# Binding an exposed strand of a Collinsella LytTR domain

The surface covered by this binder was an exposed β-strand and its surroundings: a row of mostly hydrophobic side chains, backbone groups available for pairing, and a neighbouring loop carrying an arginine and a cysteine. It belongs to an HTH LytTR-type domain-containing protein from Collinsella.

Target sequence: MAQKHLTVQSGNALICLPLESIRYLESRRHYLIVHARCGTFRIRGKISEYAERLVCAGFVRTHRCYLVRIASDVKIRTVEVELADGTRIPVGRSYRETLLQVNS

Starting 88-residue minibinder: QSEKTVKLEGIYKFTQEQIKEIISIALKYSDAGFIIPEKLKKNGKSGKDRSRVEVPIKNKEDRDKFIKEIREFLKKNGLEDKLKIKVQ

All structures and binding outcomes here came from prediction, and none was measured.

At the start, the binder's second strand paired with the target's, with binder Phe34 and Ile36 making backbone hydrogen bonds to target Cys16 and Leu14. Binder Ile35 rested on target Ile15 and Phe41, and binder Glu38 hydrogen-bonded to target Asn12. From the first helix, Ile23 touched target Cys16, while Leu27 covered target His5, Cys16 and Pro18. In the connecting loop, binder Ala32 lay against target Arg37.

Substitutions always refer to the binder, and each variant was built on the current lead and compared with it.

## The loop between helix and strand

A26G+D31N+A32L was computed to be favorable and became the current lead. Leu32 lay against target Arg37 as alanine had, plausibly offering more surface to the arginine's aliphatic stem. Asn31, like the aspartate before it, only grazed the target, and helix position 26 had no steady contact either way. Binder Leu27 gained target Leu17, while binder Ile35 lost target Ile15. No single substitution could be credited.

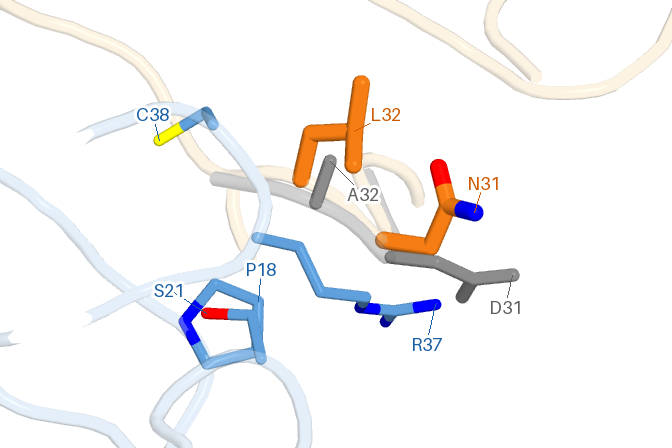
A32L and D31N near target Pro18, Ser21, Arg37 and Cys38, with old side chains in gray, new ones in orange and target residues in blue. Throughout, dashed lines are the polar contacts of just the one model drawn; the text follows the consensus of the predictions, so the two can differ.

## The pairing strand and the N-terminus

With E3W+G33A+P37R, predicted binding was sharply reduced. Neither Trp3 nor the binder's new Arg37 found a steady partner. The pose shifted: Ala33 took over the backbone bond to target Cys16 from Phe34, and binder Ile35 now bonded to target Leu14. This suggested that the strand had slipped out of register by one residue.

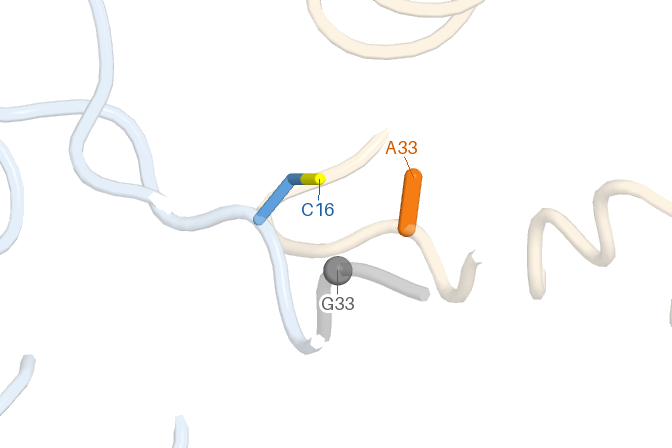
G33A beside target Cys16, with the old binder laid onto the new pose.

G33A+F34V+P37R was predicted to stabilize the complex, and it became the current lead. Val34 gave up phenylalanine's packing on target Cys16 but kept the backbone bond, and Ala33 lightly touched target Cys38. Binder Arg37 settled against target Ala13, which proline had only brushed. Binder Leu32 gained a backbone hydrogen bond to target Ser21 and Ile35 regained target Ile15, although Leu27 lost target Leu17 and Glu38 lost a hydrogen bond to target Asn12. Two substitutions were shared with the previous variant, so context mattered. Valine's preference for β-strands may have helped hold the register.

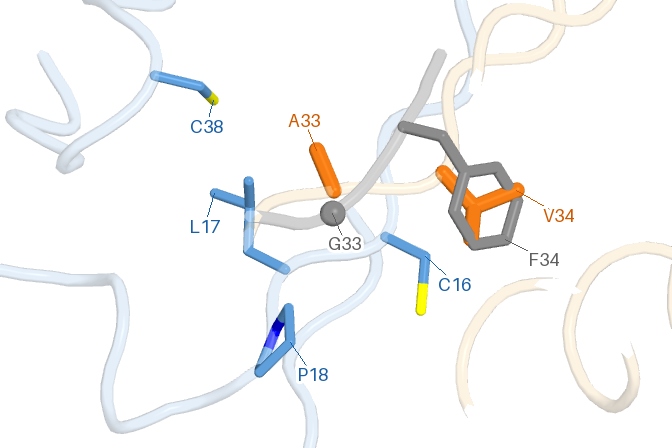
F34V and G33A alongside target Cys16, Leu17, Pro18 and Cys38.

The modelled interaction got stronger with E3W+N43I, and both were carried forward. Glu3 had made no steady contact, whereas Trp3 laid its broad ring against the nonpolar side chain of target Cys38. Position 43 stayed clear of the target, though an effect on the binder's fold could not be excluded. The current lead now held all of E3W+G33A+P37R, a set that had fared badly without Val34 and Ile43.

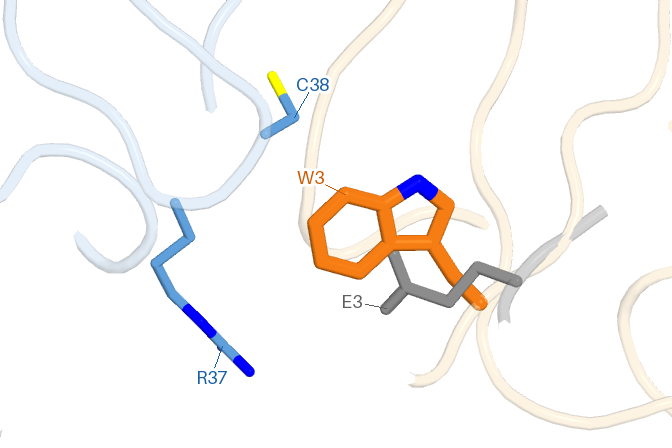
E3W next to target Arg37 and Cys38.

L27P+V34M+K39R was computed to be strongly unfavorable, and no reliable bound structure emerged. Leu27 had covered target His5, Cys16 and Pro18, and proline there would both shrink that cover and disturb the helix. Met34 also changed a residue paired with target Cys16, while Lys39 had had no steady contact to lose.

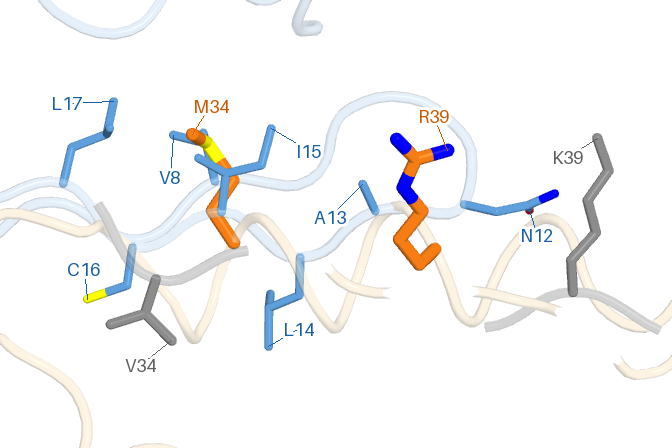
V34M and K39R near target Asn12 through Leu17, with the variant laid onto the earlier design's pose.

## The rim around target Pro18 and Cys38

N31E+P56W was predicted to be very harmful. Glu31 only skimmed the target, much as asparagine had. On the binder's third strand, Trp56 pressed against target Cys38, which proline had hardly reached, but Trp3 lost its contact there. The two rings may have competed for one small patch.

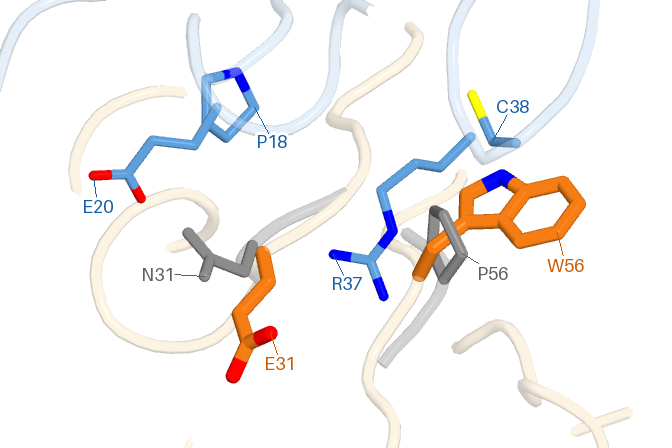
N31E and P56W around target Pro18, Glu20, Arg37 and Cys38.

Predicted binding was reduced by W3Y+A33G. Tyr3 still lay on target Cys38 and added a hydrogen bond to its backbone, while Gly33 no longer reached that residue. Binder Ile36 gained packing on target Leu14, but Leu27 lost target Pro18 and Leu32 lost its bond to target Ser21. A more flexible glycine loop could explain those losses, though the tyrosine was not tested separately.

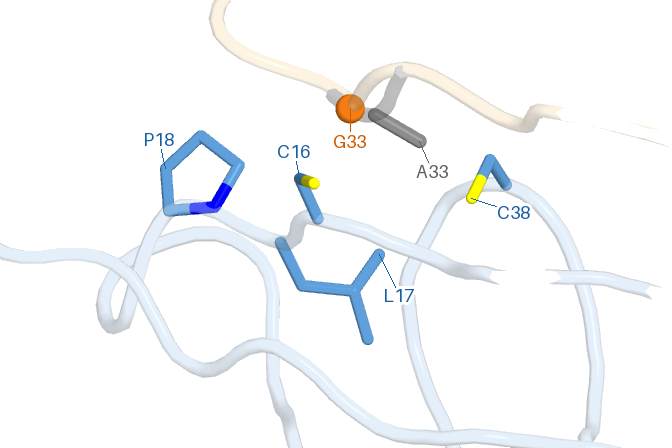
A33G facing target Cys16, Leu17, Pro18 and Cys38.

L27Y+A33S+E38R was predicted to destabilize the complex severely, leaving the binder without a dependable placement. Tyrosine may have been too large for Leu27's place over target His5, Cys16 and Pro18. Ser33 brought a hydroxyl to mostly nonpolar surroundings, and arginine reversed the charge of a residue whose backbone had paired with target Asn12.

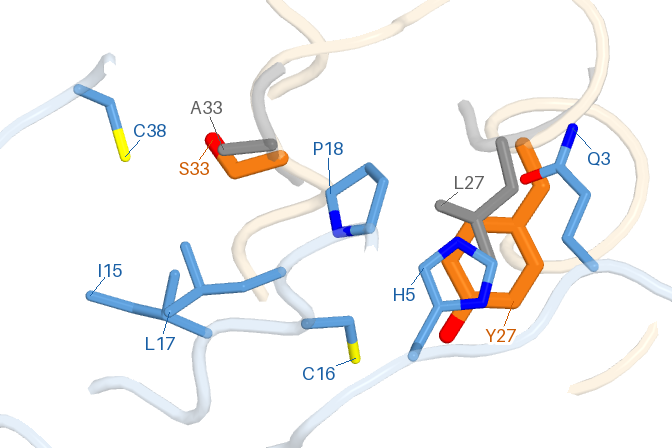
L27Y and A33S among target His5, Cys16, Leu17, Pro18 and Cys38.

For N31Y+K39H+K58Q, the modelled interaction got much weaker. Tyr31 went beyond asparagine's light touch, leaning on target Ser21 and Arg37 and hydrogen-bonding to the latter. Gln58 removed a positive charge near that arginine, and His39 stayed out of contact. However, the pose moved and the slipped register returned. Binder Trp3 lost target Cys38, Leu27 lost target Cys16, and Leu32 lost target Ser21, which apparently outweighed the local gains.

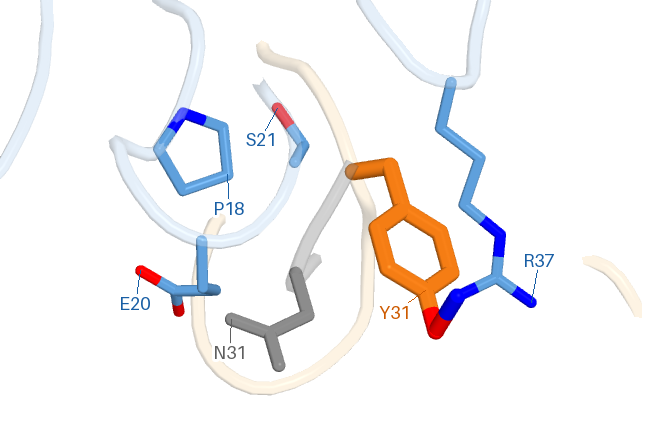
N31Y beside target Pro18, Glu20, Ser21 and Arg37.

L27M+L32W+I36P greatly reduced predicted binding, and no trustworthy pose was found. Proline lacks an amide hydrogen, so it could have broken the backbone pairing between binder Ile36 and target Leu14. The variant also replaced the leucines resting on target Pro18 and Arg37, leaving the cause uncertain.

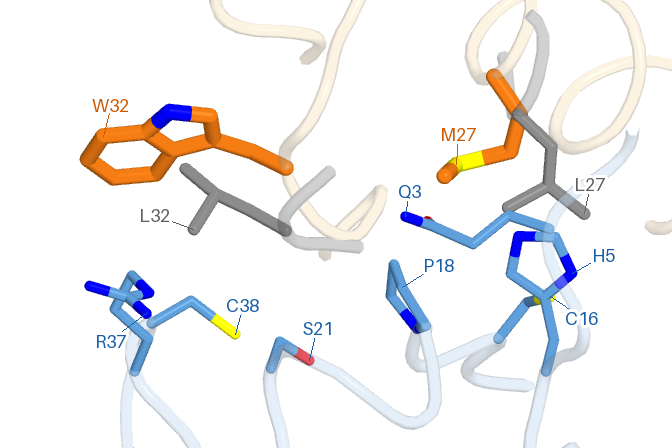
L27M and L32W near target His5, Cys16, Pro18, Ser21, Arg37 and Cys38.

## Side chains along the paired strands

A33I+V34Y+K58Y was computed to be highly unfavorable, with no convincing docked arrangement. Ala33 had sat close to target Cys16, Leu17, Pro18 and Cys38, and Val34 had paired with Cys16. Enlarging both may have held the backbones apart. Any benefit from removing Lys58's charge near target Arg37 could not be seen.

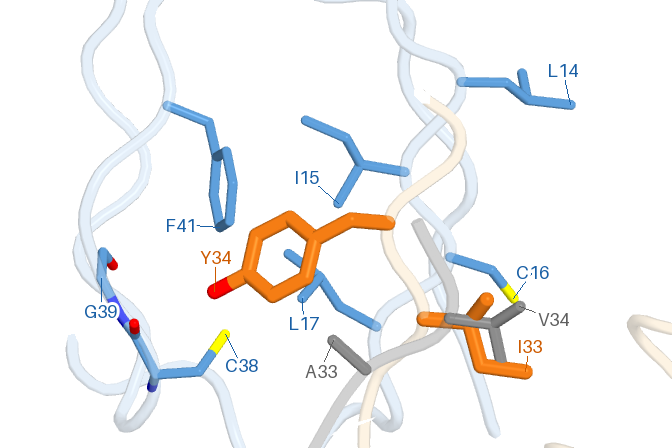
A33I and V34Y near target Leu14 through Leu17, Cys38 and Phe41, with the variant laid onto the earlier design's pose.

The pair A33F+V34L was predicted to destabilize the complex heavily. Phe33 made fuller contact with target Cys38 than alanine had, and Leu34 added packing on target Cys16 while keeping its backbone bond. Binder Asn31 also gained a bond to target Arg37. Yet Trp3 lost target Cys38 and Ile35 lost target Phe41, so the added bulk seemed to displace existing contacts.

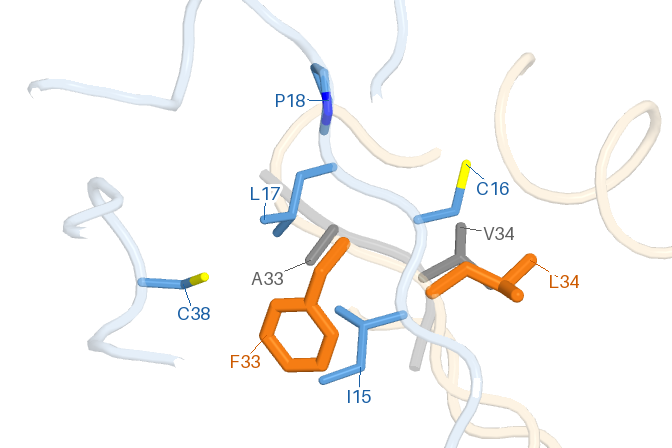
A33F and V34L against target Ile15 through Pro18 and Cys38.

I35V+E38D+K39Y weakened the modelled interaction. Val35, one carbon shorter than isoleucine, kept target Ile15 but no longer reached Phe41. Asp38 lost the backbone bond to target Asn12. Binder Tyr39 and Ile36 both gained packing on target Leu14, which apparently did not make up the difference.

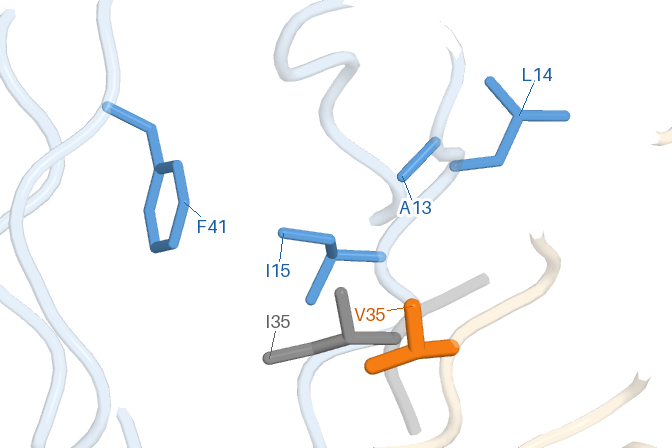
I35V opposite target Ala13, Leu14, Ile15 and Phe41.

Predicted binding fell steeply with I23L+I35K+K39R. Leu23 only brushed target Cys16, where isoleucine had packed. Lys35 kept target Ile15 but lost Phe41, and its charge probably suited that hydrophobic patch poorly. Arg39 merely grazed target Asn12. Binder Asn31, Leu32 and Arg37 picked up target Glu20, Cys38 and Asn12 respectively, but Trp3 came away from target Cys38.

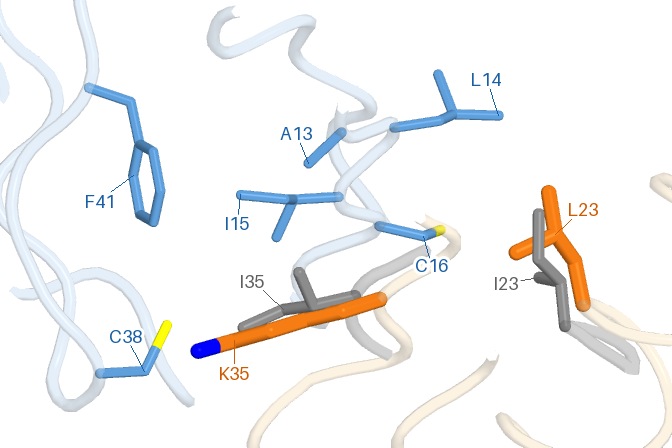
I35K and I23L near target Leu14, Ile15, Cys16 and Phe41.

## The surface around target Arg37

L32F+A33E+I36R was predicted to be severely harmful and produced no credible pose. Phenylalanine enlarged the residue lying on target Arg37, glutamate put a charge in Ala33's close, largely nonpolar space, and arginine replaced a strand-favoring isoleucine paired with target Leu14. Any of these could have contributed.

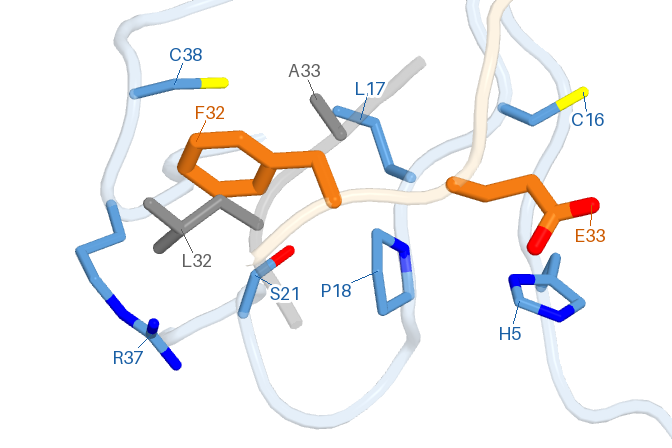
L32F and A33E near target Cys16, Leu17, Pro18, Ser21, Arg37 and Cys38.

The modelled interaction became far weaker with N31E+R37F+K58D. Glu31 formed a salt bridge with target Arg37, and Asp58 removed the nearby like charge without making a contact. Binder Phe37 lost arginine's light touch on target Asn12 and Ala13. The pose shifted, with Ala33 again bonding to target Cys16, and Trp3, Leu27 and Leu32 each lost a contact. Better charge matching did not appear to compensate.

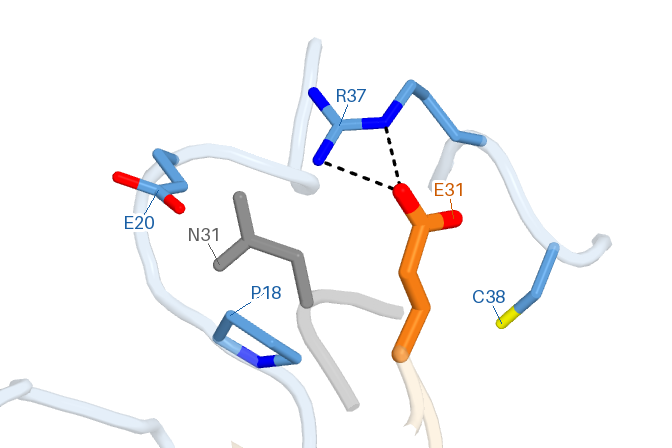
N31E near target Pro18, Glu20, Arg37 and Cys38.

I19F+L32I was computed to be unfavorable. On the helix, Phe19 lost isoleucine's faint contact with target Leu14. Ile32 kept the backbone bond to target Ser21 but stopped packing on Arg37, perhaps because it branches closer to the backbone than leucine. Binder Asn31 gained target Glu20 and Arg37, while Trp3, Leu27 and Ile35 lost target Cys38, Cys16 and Phe41 respectively.

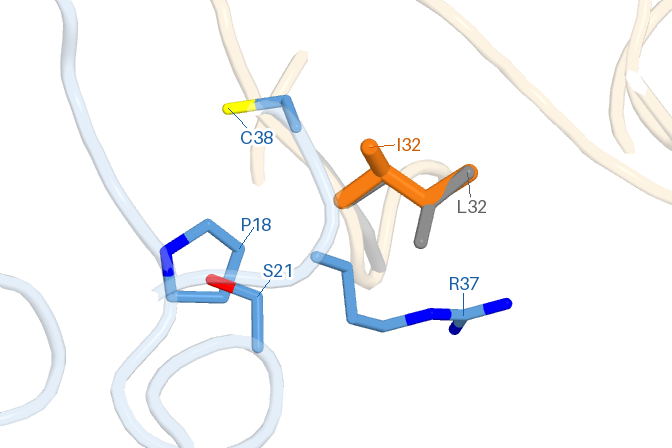
L32I beside target Pro18, Ser21, Arg37 and Cys38.

With L32K+E38K+K58E, predicted binding was greatly reduced. Lys32 lost both the packing on target Arg37 and the bond to Ser21, possibly through charge repulsion. Lys38 kept the backbone bond to target Asn12, and Glu58 found no partner. Binder Ile36 gained packing on target Leu14, but Trp3 lost target Cys38 and Ile35 lost target Phe41.

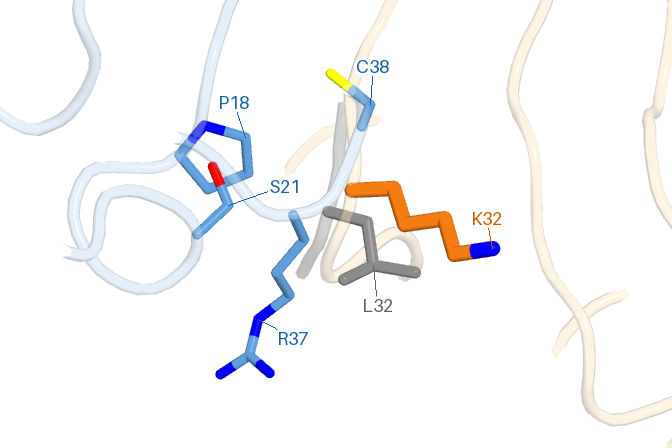
L32K near target Pro18, Ser21, Arg37 and Cys38.

## The complete interface

The best design overall was the lead formed by adding E3W+N43I. It carried E3W+A26G+D31N+A32L+G33A+F34V+P37R+N43I, had a confidently modelled interface, and was predicted to bind far better than the starting design.

Its sequence: QSWKTVKLEGIYKFTQEQIKEIISIGLKYSNLAVIIREKLKKIGKSGKDRSRVEVPIKNKEDRDKFIKEIREFLKKNGLEDKLKIKVQ

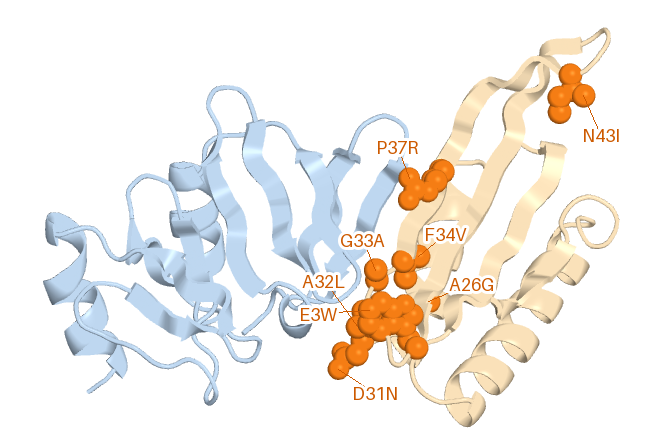
The whole final complex, with the target in pale blue, the binder in pale orange and side chains that differ from the start as orange spheres.

## What this target wants

The predictions favored a strand held in register, with binder Val34, Ile36 and Glu38 pairing through their backbones with target Cys16, Leu14 and Asn12. Around it they favored well-fitted nonpolar side chains: isoleucine at 35 spanning target Ile15 and Phe41, Ile23 and Leu27 over target Cys16, a small alanine at 33, leucine at 32 against target Arg37, and tryptophan at 3 on target Cys38. Because substitutions came in groups, these preferences remain inferences.

They disfavored variants with proline at 27 or 36, extra bulk at 33 and 34, a shorter or charged residue at 35, or other large rings crowding target Cys38. New polar contacts to target Arg37 and removal of Lys58's like charge never produced a predicted gain, and in the modelled poses they came with losses of nonpolar packing elsewhere.